# A two-helix minibinder on the acidic face of UPF0201 protein MmiEs2_15170

The surface covered here is formed by two helices and the loops beside them. It is rich in aspartate and glutamate, with greasy patches and prolines in between. The target is the UPF0201 protein MmiEs2_15170 from Methanimicrococcus, and the binder is a small protein that lays two helices across that surface. Every structure and every binding outcome below is a computer prediction, not a laboratory measurement.

Target sequence: MIHAKITFSAPVYATEDSEKVKAAVSNMVNYGRPKAEEVLPESVSGANHTHEENKTASDDKNPFISDAENIKETAIAVGDLDLLSSIHYLIRKEEIIDTANTALTDGIDETGCKTFVALNKQAALMKHLSFPADTEPLGSVYLEIKAETPDELLKIIDWLTPPTKEGVPVYELKFNEL
Starting binder sequence: EEEEEEETEEERRRRSAKRQRKRRLLLMLLRKMAKLQKEINDENGSEEKKEYARRKIRRYMRLYRKLMQ

In the starting model, binder helix 1 places Arg21 and Lys32 in salt bridges with target Glu110 and Asp151, while Met28 sits against target Pro150 and Asp151. On helix 2, Tyr52 rests on target Pro163 and Tyr171, Lys56 pairs with target Asp158, and Leu63 packs against target Thr105 and Ile108. Each design below is compared with the parent sequence, meaning the best one so far.

1. The first design puts tryptophan in place of Arg59, on helix 2. The arginine forms a salt bridge with target Asp98, packs on target Asn101 and hydrogen-bonds to the backbone of target Thr161 and Pro162. The replacement is predicted to improve binding, so it is carried forward. Trp59 now packs on target Thr105, Leu154, Ile157 and Asp158, and hydrogen-bonds to Thr105. A large aromatic side chain probably suits this partly greasy patch better than a charged one.

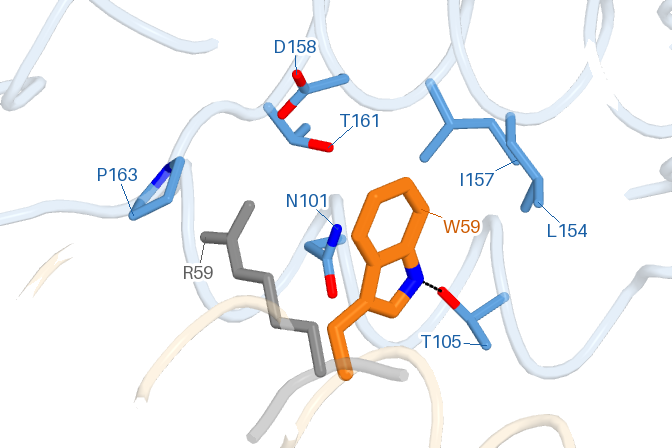
Tryptophan in place of Arg59 (new side chain orange, old one gray), with target residues including Asn101, Thr105, Leu154, Ile157 and Asp158 in blue. Only one of the repeated predictions is pictured each time, with dashes for its possible hydrogen bonds; the text counts only contacts that most of the models share.

2. Next come two replacements on helix 2: histidine in place of Arg55, which packs on target Pro163 and hydrogen-bonds to the backbone of Thr164, and lysine in place of Leu67, which only grazes target Asp109 and Glu110. Predicted binding is essentially unchanged, and the parent sequence stays. His55 keeps Pro163 but loses the hydrogen bond, while Lys67 gains one to the backbone of target Ile108, just as neighboring Lys66 gives up its own. These small exchanges may simply cancel.

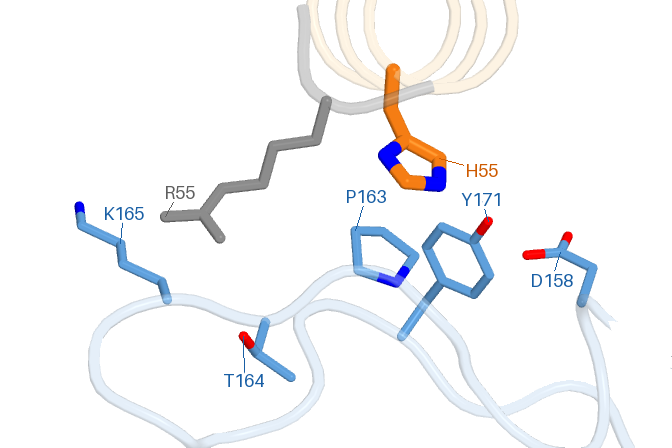
Histidine in place of Arg55, with target residues Asp158, Pro163, Thr164, Lys165 and Tyr171.

3. This design has valine in place of Tyr52 and histidine in place of Lys56, both on helix 2. The tyrosine packs on target Pro163 and Tyr171, and the lysine forms a salt bridge with target Asp158. Together, the replacements are predicted to impair binding severely, and they are dropped. The model no longer places either residue reliably against the target. Losing an aromatic ring and a firm positive charge at once could explain it, but the pair cannot say which matters more.

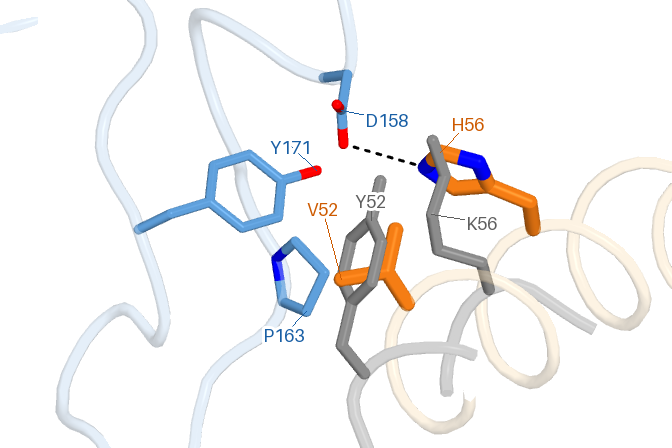
Valine in place of Tyr52 and histidine in place of Lys56, with target residues Asp158, Pro163 and Tyr171.

4. Here alanine stands in place of Arg21, on helix 1. In the current parent sequence the arginine packs on target Thr111, and its starting salt bridge with Glu110 is no longer seen. This replacement is predicted to improve binding and joins Trp59 in the parent sequence. Ala21 makes only slight contact with target Glu110 and Thr111, so the contacts do not account for the gain.

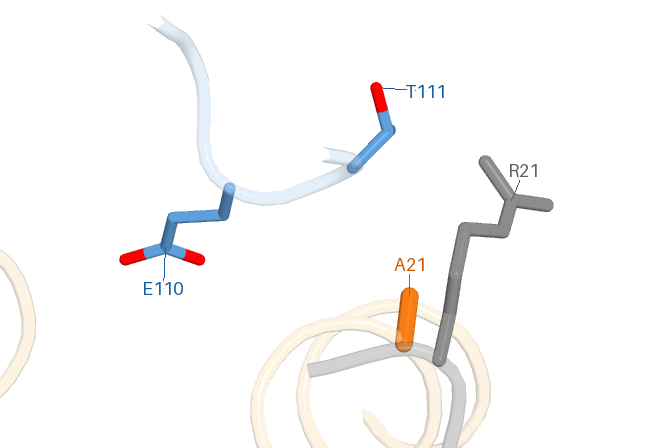
Alanine in place of Arg21, with target residues Glu110 and Thr111.

5. Asparagine in place of Lys18 tests the start of the helix 1 contact area, where the lysine lies at the fringe of target Glu110. No real change in binding is predicted, and the parent sequence stands. Asn18 has the same marginal contact, which suggests that a charge this far out contributes little.

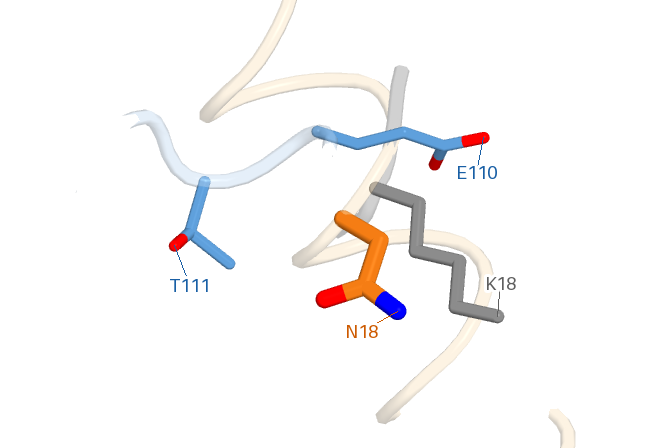
Asparagine in place of Lys18, with target residues Glu110 and Thr111.

6. Glutamate in place of Lys32 reverses a charge on helix 1, where the lysine forms a salt bridge with target Asp151. The replacement is predicted to impair binding by a wide margin, and Lys32 is kept. Glu32 sits close to Asp151 with the same negative charge, so repulsion has probably replaced attraction.

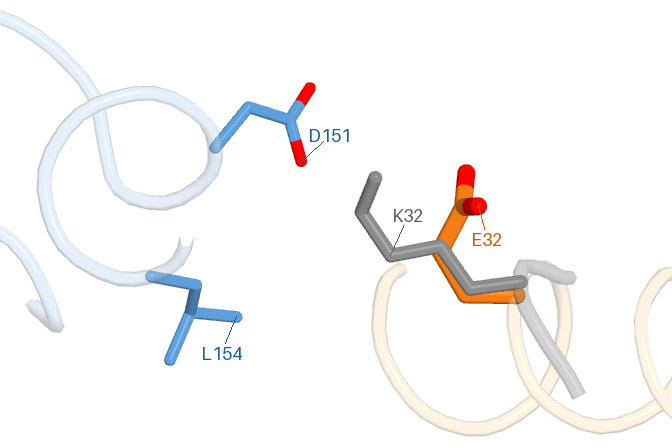
Glutamate in place of Lys32, with target residues Asp151 and Leu154.

7. Two replacements on helix 2 follow: valine in place of Arg62, which packs on target Thr102 and forms a salt bridge with Asp106, and tyrosine in place of Leu67, which scarcely reaches target Asp109. Binding is predicted to be heavily impaired, and the parent sequence is unchanged. Tyr67 does find new contacts, packing on target Glu110 and hydrogen-bonding to the backbone of Asp109, whereas Val62 has only a weak touch on Thr105. The lost salt bridge is a likely cause, though the two replacements were never separated.

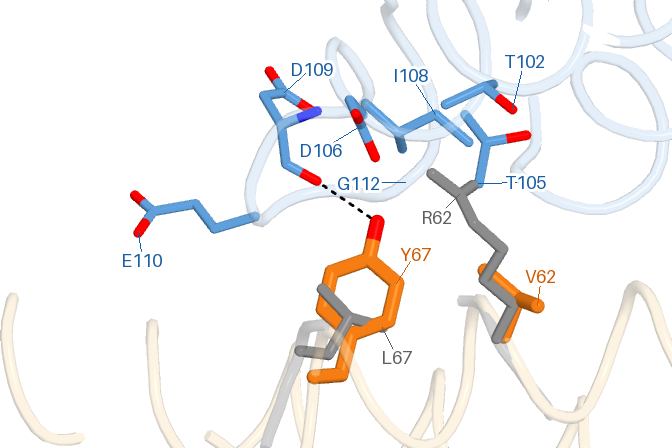
Valine in place of Arg62 and tyrosine in place of Leu67, with target residues including Thr102, Thr105, Asp106, Asp109 and Glu110.

8. Phenylalanine in place of Leu29 enlarges a helix 1 side chain that only brushes target Leu154. The prediction is a large loss of binding, so the leucine remains. Phe29 cannot be placed with confidence, and the old contact was too slight to explain the drop. Perhaps the bulkier ring does not fit.

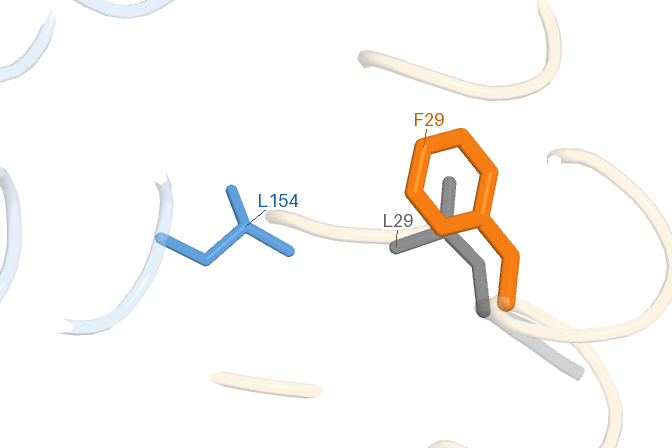
Phenylalanine in place of Leu29, with target residue Leu154.

9. Tyr52 comes up again, this time alone, with aspartate in its place. In the parent sequence the tyrosine packs on target Tyr171. This replacement, too, is predicted to impair binding badly, and it is not kept. Asp52 has no dependable position at the interface. Like valine, aspartate lacks an aromatic ring to set against Tyr171, which may be the common fault.

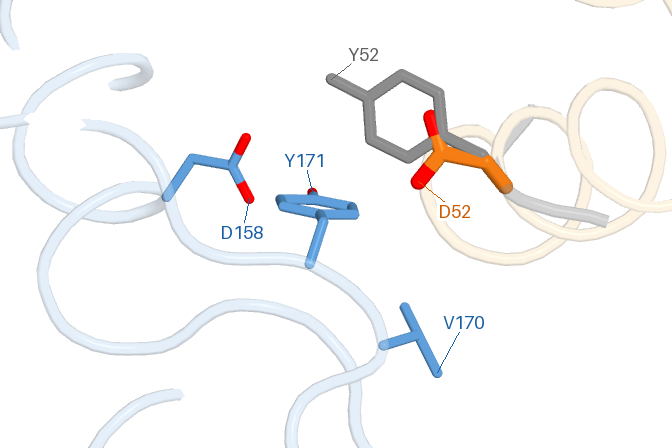
Aspartate in place of Tyr52, laid onto the earlier design's pose, with target residues Asp158, Val170 and Tyr171.

10. This design combines glutamate in place of Lys22, which packs on and forms a salt bridge with target Glu110, with phenylalanine in place of Leu29, again beside target Leu154. Binding is predicted to be strongly impaired, and the parent sequence holds. Neither new residue is placed reliably. Glutamate facing Glu110 should be unfavorable, but Phe29 alone already gave a large loss, so the share due to position 22 is unknown.

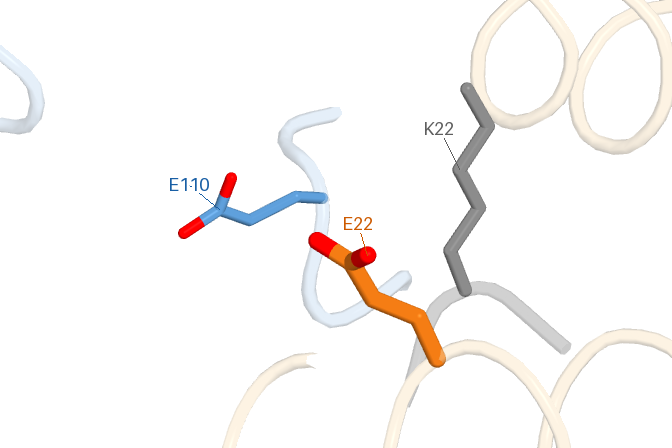
Glutamate in place of Lys22, with target residue Glu110.

11. Arginine in place of Lys32 keeps the positive charge that pairs with target Asp151. Even so, the replacement is predicted to impair binding greatly, and the lysine stays. Arg32 retains the salt bridge and also packs on target Leu154, as does Met28. Nothing in these contacts explains the loss.

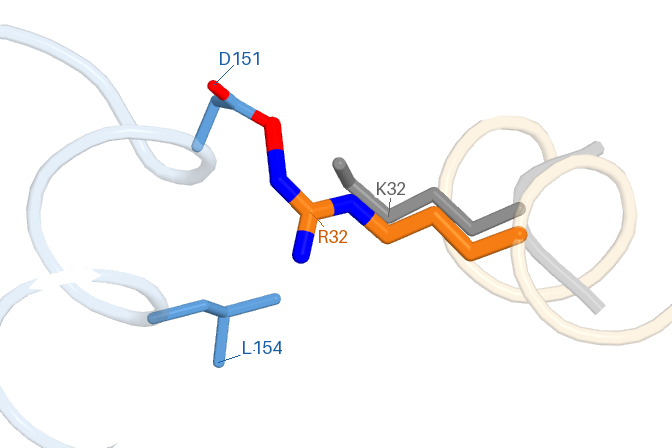
Arginine in place of Lys32, with target residues Asp151 and Leu154.

12. Phenylalanine replaces Leu25 on helix 1, which packs on target Gly112 and Pro150, and leucine replaces Arg55 on helix 2, which packs on target Pro163 and Lys165 and hydrogen-bonds to the backbone of Thr164. The pair is predicted to improve binding, and both enter the parent sequence. Phe25 keeps the old contacts and adds target Ile108 and Thr111, while Leu55 keeps only Pro163. The broader greasy contact of Phe25 may help, but the credit cannot be divided.

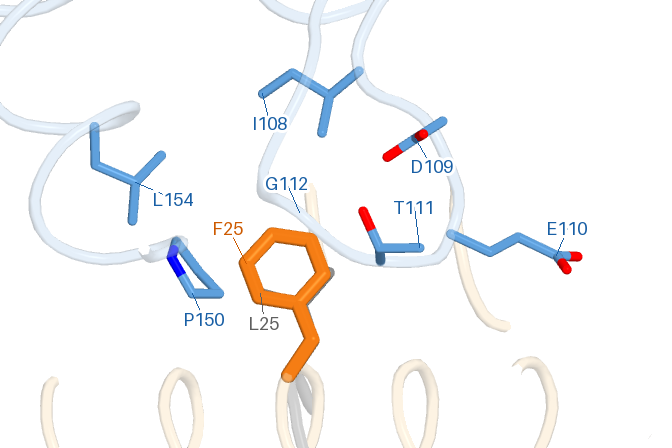
Phenylalanine in place of Leu25, with target residues including Ile108, Thr111, Gly112 and Pro150.

13. Now arginine returns in place of Trp59, which packs on target Leu154, Ile157 and Asp158 and hydrogen-bonds to Thr105. Arginine also takes the place of Lys66, which packs on target Asp106 and hydrogen-bonds to the backbone of Ile108. Predicted binding stays about level, so the parent sequence is retained. Arg59 recovers the salt bridge with target Asp98 and contacts Asn101, while Arg66 keeps its site. The recovered polar contacts may offset the lost tryptophan packing.

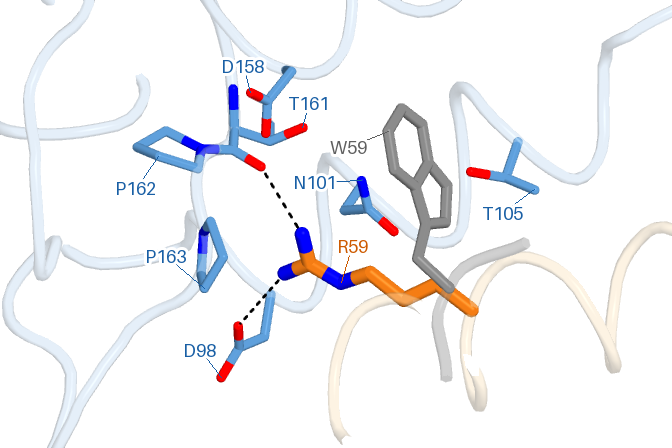
Arginine in place of Trp59, with target residues including Asp98, Asn101, Thr105, Asp158 and Thr161.

14. On helix 2, glutamine replaces Lys50, which has no steady target contact, and leucine replaces Lys56, which forms a salt bridge with target Asp158. The two are predicted to leave binding much as it was, and neither is adopted. Leu56 packs on target Pro163, and Tyr52 now hydrogen-bonds to Asp158. These new contacts may make up for the missing salt bridge.

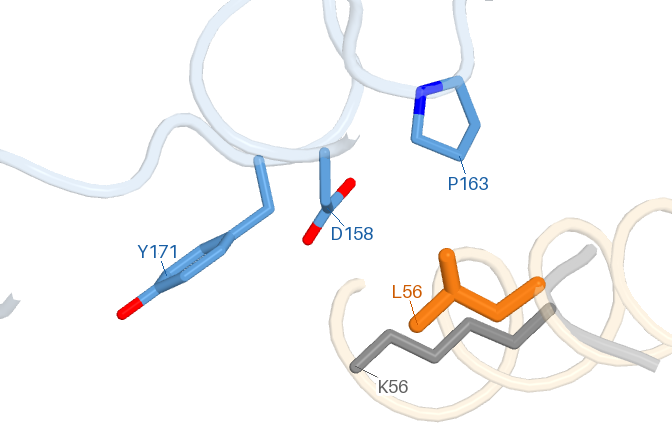
Leucine in place of Lys56, with target residues Asp158, Pro163 and Tyr171.

15. Last, arginine in place of Lys66 is tried alone, where the lysine packs on target Asp106 and hydrogen-bonds to the backbone of Ile108. Again there is no meaningful change in predicted binding, and the parent sequence is kept. Arg66 holds both contacts and adds a hydrogen bond to the backbone of target Thr105. Both side chains are positive, which probably matters most beside Asp106.

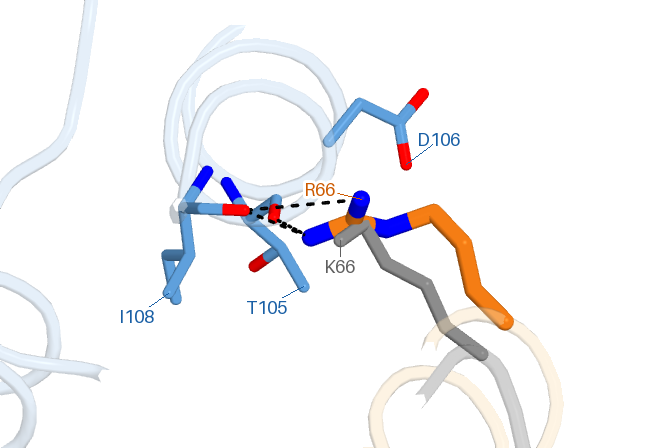
Arginine in place of Lys66, with target residues Thr105, Asp106 and Ile108.

The best design is therefore the one from the twelfth round, carrying Ala21, Phe25, Leu55 and Trp59. It is predicted to bind far better than the starting sequence.

Final binder sequence: EEEEEEETEEERRRRSAKRQAKRRFLLMLLRKMAKLQKEINDENGSEEKKEYARLKIRWYMRLYRKLMQ

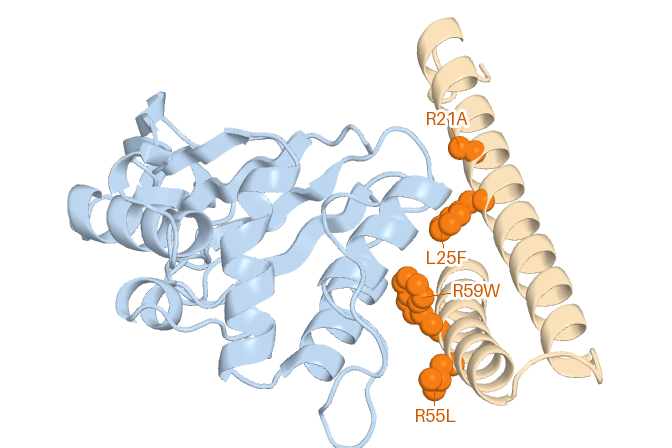
The whole final complex, target pale blue and binder pale orange, with the side chains that differ from the start as orange spheres.

What does this target want from a binder? The predictions favor positive side chains opposite its acids, but not interchangeably. Position 32 wants lysine beside Asp151: glutamate and even arginine fare much worse. Position 66 accepts lysine or arginine near Asp106. Arg62 and Lys22 look worth keeping for Asp106 and Glu110, although each was changed only alongside another residue. Lys56 pairs with Asp158, yet leucine is tolerated there when glutamine is at position 50.

Between the charges, the surface favors greasy and aromatic contact. Tyr52, against Tyr171, should stay aromatic, since valine (in a pair) and aspartate (alone) both fail badly in the predictions. Phe25 over Ile108, Thr111, Gly112 and Pro150 is a good choice, with Leu55 on Pro163 as its untested partner in credit. Trp59 helped in the starting sequence, but its advantage over arginine looks small in the later one. Avoid acids facing Asp151 and a larger ring at position 29, and do not expect much from charge at the edge, at position 18 or 21.